The target is a DNA-binding response regulator from Alphaproteobacteria.

Target sequence: MRILIADDHDLVLDAVRSLLEHELPDADISVARNGDDLRTSLATQDPEFDLALIDLRMPGITGVQDIKDLIAEFPEQRFAILSGVAGQMEIAALMESGARGFIPKTMPGDGLVAAVRLILAGQVFTPTQSETDSGADGAALTPREREVLFCLQRGESNKQIARVLDIQETTVKLHLRSLALKLEARNRTEVVVKAIQSGLIA

Starting antibody Fv, with heavy (HC) and light (LC) chains each numbered sequentially: VH: EVQLQESGPGLAKPSQTLSLTCSVTGSSITGDEVNWIRKFPGNKLEYMGYIDYDGDTYYNPSLKSQISITRDTSKNHYYLQLNSVTTEDTATYYCARDDEDFIDDEVWGTGTTVTVSS VL: DIVLTQSPASLPVSLGQRATISCRASKSLEHEELVMLHWYQQKPGQPPKPLIYLGKALASGVPARFSGSGSGTDFTLNIHPVEEEDAATYYCQHESDYLATFGGGTKLEIK

Folding the sequences together gives this model.
């Protein structure tokens, strides 16, 4: 049984590797610390890994679109996501792209091993609603927030957005603040970047 | 680090024009919007108005006949002028800055107290 | 023309207890699925500082013992457990139409 773990955090790699080696003694664990090493490992492994566990955020992998591209590049490879933070829309986008599971890094070790076993058995694993529920109701963008987001992607100022959407500039600012909270962004550029990474826009 | 500092006369007489300056330092960011707020001796806050990054001004209707907000973007200075003051304009005056490009980045000055008395 | 009425005006609380501050608006503060109400904290000798946005979202660096709730015309700020550093005046604020309106303030005092 061959498992690849891709993450740039040494403590996470060491913890997950040790856990899987202990609980799955027949597993041969390989590691990658960036997207280039990940792609090299995937391209040179023959036969393919039984499972590739990929961090959603590391050098060379910055969001959902990169995972979509990776799955398309290696269609025979089974992928699951191991990540600390994701909203319901981000998880849904990952699963639609062909990922076989999403495993929160906050999951207890017993749960992580159980999730890996289910995925190896051919099942799809997603976290329980309580593990993603912190943002479940607030993670979905409103129709107005989506309109604001498209305007931001085009580089429009708050006044321009207000004119295009026929709303007050003050209302635009508050939609932007709501977007930023939902995307955990600190500025307009980061809102757009994280929205692309989450698959909310192209 | 962005910092704001208000300055003014400390004392004014009734019927005079009050002039205050807000100096913004530690930022070269375009898109600054500066608000003026005052706190009366009873701890009530009153929003006075703001000037946006284009230089457009918006004033509290209760003050619109007395207030003027201007700026000098080359110095990153913002100015408040309040005409025909009375003792009821005795307050601590604050400027507060928002940046269109940064979210949750509201910064306030330390305030300057103006007493209006004969 | 929105009036924000805070209660109580003064709130003495023992360390470790819960402080509850109410803000009532003269009309609904909900607009475009946003709650147009914010909370500010002003400690003695300091300027006001954002505490809670949009009725419930904590501003950067604000500890989880602060929480906001409410909708429509009735809003609440909760502090639990109250710590010595929380002695301050708290204001609710409505933002609309290029203007802001503040509530009258609630002074939290540690007994």

All structures and binding outcomes here are computed predictions rather than measurements.

## Mutant 1

HC D52Y/D101Q/I103Q with LC Y53Q is a large predicted loss against the starting design, which remains the reference. In CDR-H3, HC D101 paired with target R188 and HC I103 packed against target L176, R177, A180, R186 and N187; both glutamines only graze the surface. HC Y52 trades a salt bridge to target K159 for a hydrogen bond to E169, and framework residue LC Q53 loses the tyrosine's hold on target R177.

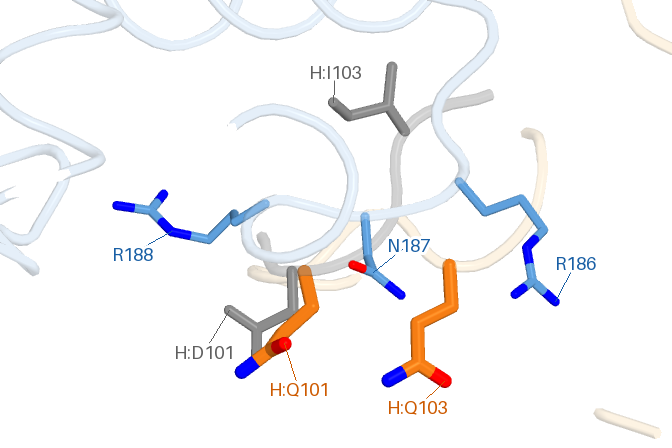
HC I103Q and D101Q near target R186, N187 and R188, with old side chains gray (overlaid on the new pose), new ones orange and target residues blue. Each close-up shows one of several predicted models, with close polar atoms joined by dashes; the text follows the consensus of the predictions, so the two can differ.

## Mutant 2

LC H31V/Y98L is less likely to bind, by the model. In CDR-L3, LC Y98 lay against target E169 and made a backbone hydrogen bond to T170, whereas leucine hardly reaches either. In CDR-L1, LC V31 loses the histidine's faint contact with target T171. Either mutation could be responsible.

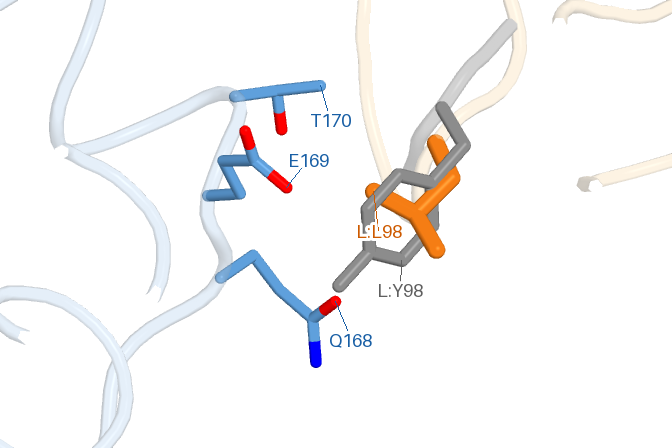
LC Y98L beside target Q168, E169 and T170.

## Mutant 3

HC D104L with LC S96Y gives a predicted gain and becomes the reference. The CDR-H3 aspartate only brushed target R177, but leucine packs against R177, A180 and L181, a helical patch whose nonpolar carbons plausibly suit it better. LC Y96 makes no steady contact, though an indirect contribution remains possible.

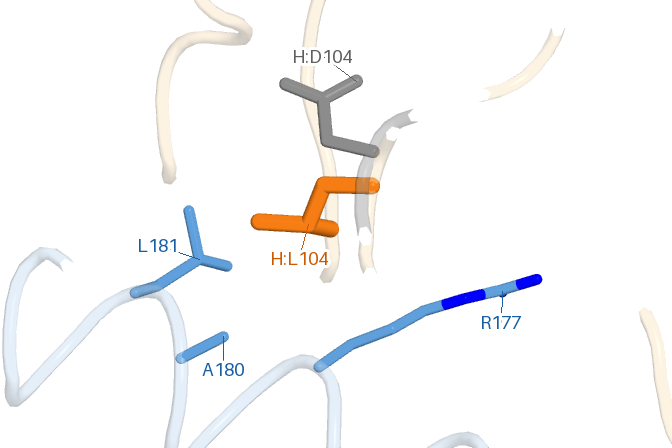
HC D104L with target R177, A180 and L181.

## Mutant 4

A predicted loss follows from HC D101M with LC Y98F. HC M101 keeps the aspartate's backbone hydrogen bond and packing with target R188, while LC F98 keeps target T170 but lets go of E169. These small changes explain little, although removing a negative charge beside an arginine may matter.

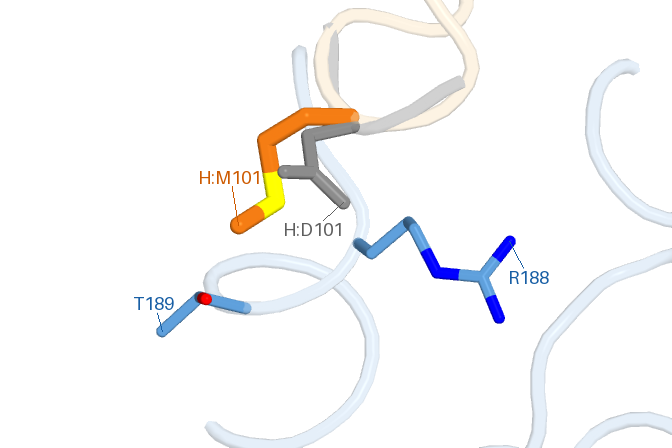
HC D101M next to target R188 and T189.

## Mutant 5

By the model, LC E32Q/Y53V is less likely to bind. LC E32, in CDR-L1, formed a salt bridge with target R144 and a hydrogen bond with H175. Glutamine hydrogen-bonds to both but lacks the charge, a possible cost. LC V53 touches target L181 as the tyrosine did.

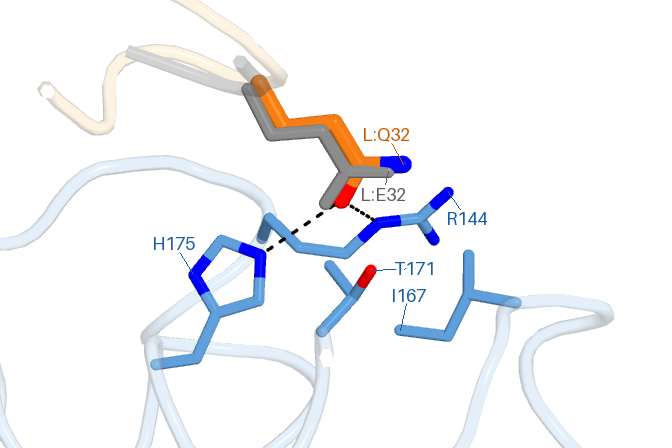
LC E32Q among target R144, I167, T171 and H175.

## Mutant 6

LC L54Y/D97E is a predicted loss. In CDR-L2, LC L54 touched target S178; tyrosine adds R177, L181 and a hydrogen bond to the L174 backbone. LC E97 packs against target Q168 in place of the aspartate's hydrogen bond, and LC H31 loses its bond to target T171. The longer side chains may disturb their neighbors' fit.

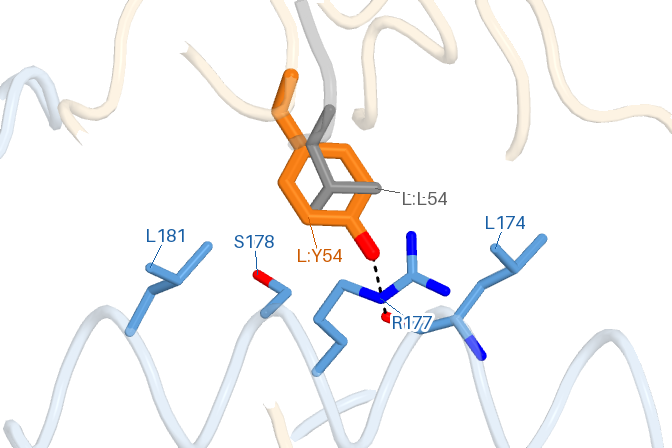
LC L54Y with target L174, R177, S178 and L181.

## Mutant 7

LC E32D/L34F is far less likely to bind, by the model. The shorter LC D32 loses both target R144 and H175, while LC F34 adds target S178 to the leucine's contacts with L174 and H175. Farther away, HC E100 and D101 lose hydrogen bonds to target N158 and R188 respectively, suggesting that the bulky ring may shift the pose.

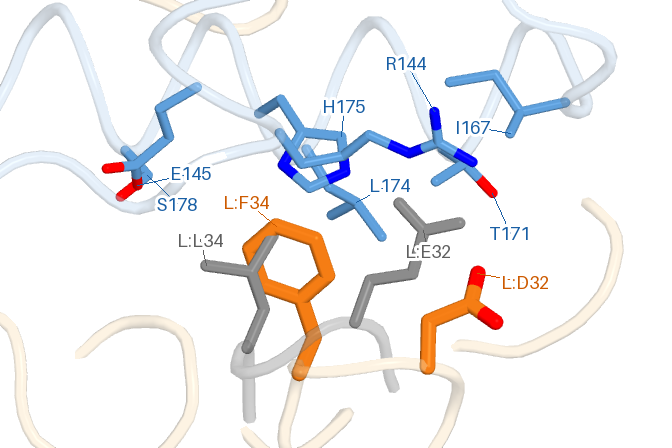
LC L34F and E32D near target R144, L174, H175 and S178.

## Mutant 8

HC G31R/E33Q with LC M36A/D97N brings a predicted gain and is the new reference. In CDR-H1, HC E33 paired with target K173 but sat near the like-charged E169. Glutamine hydrogen-bonds to K173 without that repulsion, which may help, and HC D98 takes up a salt bridge to the lysine. LC A36 and N97 keep their predecessors' contacts with target L174 and Q168. HC R31 comes near target R188, a like charge, where glycine made no contact. No single mutation can take the credit.

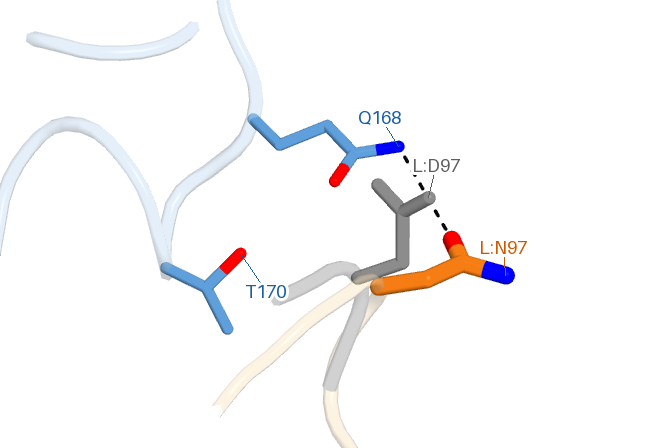
LC D97N beside target Q168 and T170.

## Mutant 9

HC F102E with LC Y98L leaves predicted binding about the same, and the reference stays. HC F102 rested on target N187, and LC Y98 on target Q168, E169 and T170. Both replacements make only glancing contact, so neither ring appears essential here.

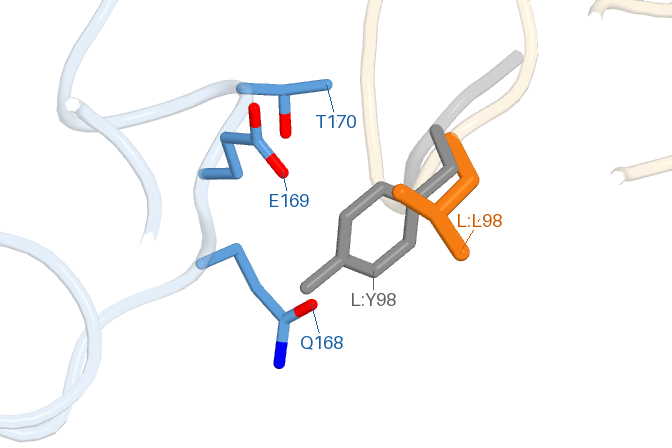
LC Y98L near target Q168, E169 and T170.

## Mutant 10

For HC E100Q/I103V, the result is a predicted loss. HC Q100 keeps the hydrogen bond to the target N158 backbone but loses the salt bridge to R188, as does neighboring HC D101. HC V103 retains the isoleucine's packing partners without its backbone bond to target R186. Weaker anchoring of CDR-H3 is a likely cause.

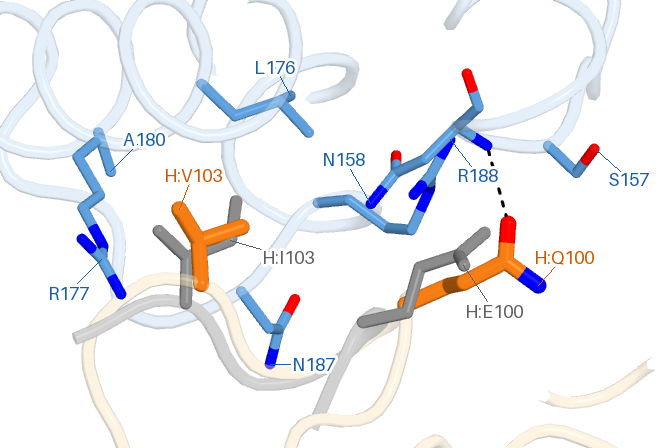
HC I103V and E100Q with target N158, L176, R177, A180 and R188.

## Mutant 11

LC L54A/A57L is less likely to bind, by the model. LC L54 covered target L174, S178 and L181, whereas alanine only skims L174. LC L57 meets just target L181, as alanine already did. Since tyrosine at LC 54 also came with a loss, a medium-sized side chain may fit best.

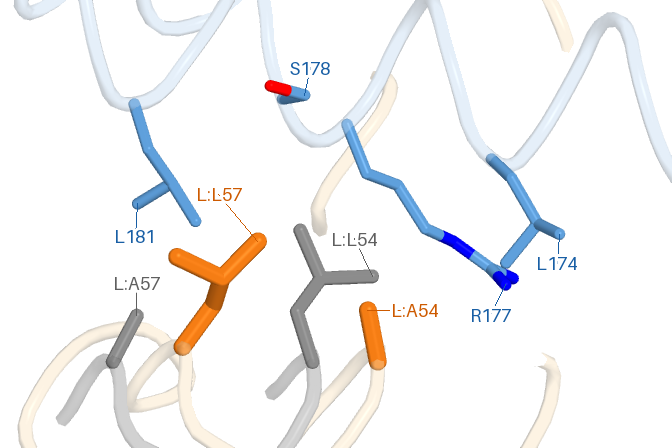
LC A57L and L54A along target L174, R177, S178 and L181.

## Mutant 12

LC H31V/E95T yields a predicted gain and takes over as the reference. LC V31 gives up a hydrogen bond to target T171 but packs on both T171 and L174. LC T95 drops the glutamate's salt bridge to target R177, against which LC Y53 and L54 now pack. Nonpolar packing may outweigh the lost polar bonds. H31V was also part of the loss in mutant 2, so its value may depend on context.

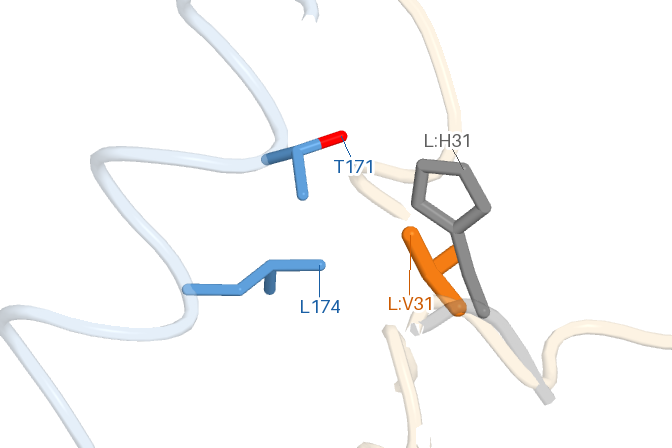
LC H31V with target T171 and L174, the old binder overlaid on the new pose.

## Mutant 13

HC V34I/D98E with LC E32D/Y98L produces no clear predicted change and is not kept. HC E98 forms a salt bridge with target K173, which aspartate scarcely reached, and HC 34 stays out of contact. LC L98 still touches target T170. LC D32 holds target R144 and H175 this time, so shortening that acid need not cause a loss like mutant 7's.

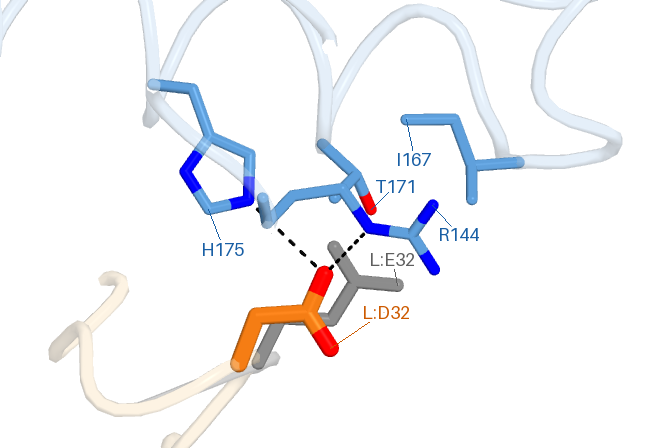
LC E32D among target R144, I167, T171 and H175.

## Mutant 14

LC N97D/Y98L is about as likely to bind as the reference, by the model, and is set aside. LC 97 only brushes target T170 as either residue, and LC 98 slips from packing on T170 to grazing it. Both positions seem tolerant of these swaps.

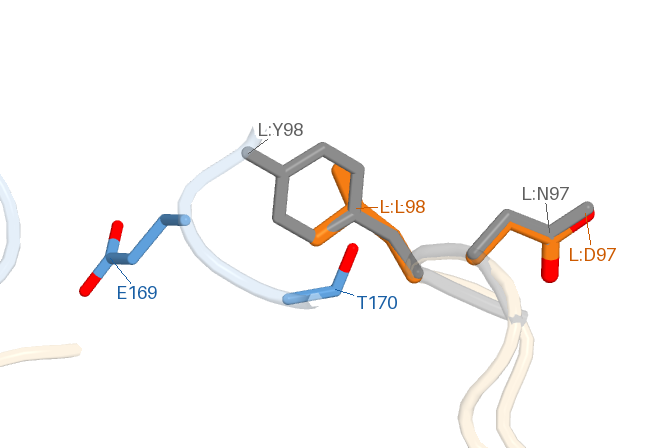
LC Y98L and N97D near target E169 and T170.

## Final design

Mutant 12 is the best overall, a large predicted gain over the start with a confidently modelled interface. It carries HC G31R/E33Q/D104L and LC H31V/M36A/E95T/S96Y/D97N.

Final sequence: VH: EVQLQESGPGLAKPSQTLSLTCSVTGSSITRDQVNWIRKFPGNKLEYMGYIDYDGDTYYNPSLKSQISITRDTSKNHYYLQLNSVTTEDTATYYCARDDEDFILDEVWGTGTTVTVSS VL: DIVLTQSPASLPVSLGQRATISCRASKSLEVEELVALHWYQQKPGQPPKPLIYLGKALASGVPARFSGSGSGTDFTLNIHPVEEEDAATYYCQHTYNYLATFGGGTKLEIK

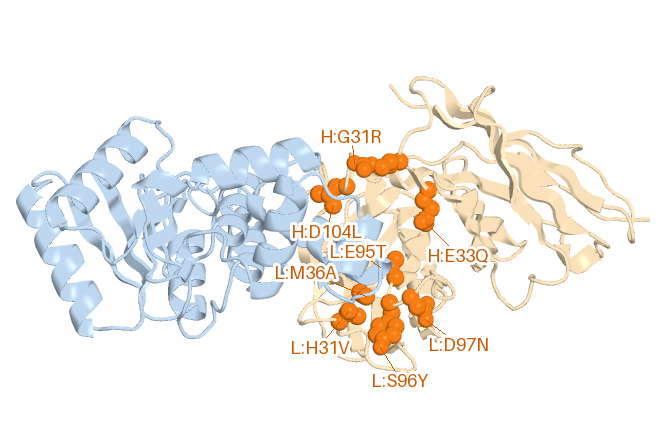
The final complex, with the target pale blue, the binder pale orange and mutated side chains as orange spheres.

## What the target wants

The predictions favor nonpolar packing along the target helix from T171 to L181, flanked by acids that meet basic residues. These preferences are inferred, since mutations were always combined.

HC I103 and L104 cover the patch around target R177 and A180, while LC V31, L34, Y53 and L54 line the same helix. Aliphatic side chains of medium size suit most of these positions, with tyrosine kept at LC 53. The favored acids are HC E100 and D101 at target R188, HC D52, D54 and D56 at target K159, and LC E32 (or possibly aspartate) at target R144. Neutral polar residues suit HC 33, near target E169, and LC 95. HC 102 and LC 98 appear more forgiving.

The predictions argue against neutralizing the acids facing target R144 and R188, making HC I103 smaller or polar, shrinking LC Y53 or L54, and placing bulky rings at LC 34 or 54.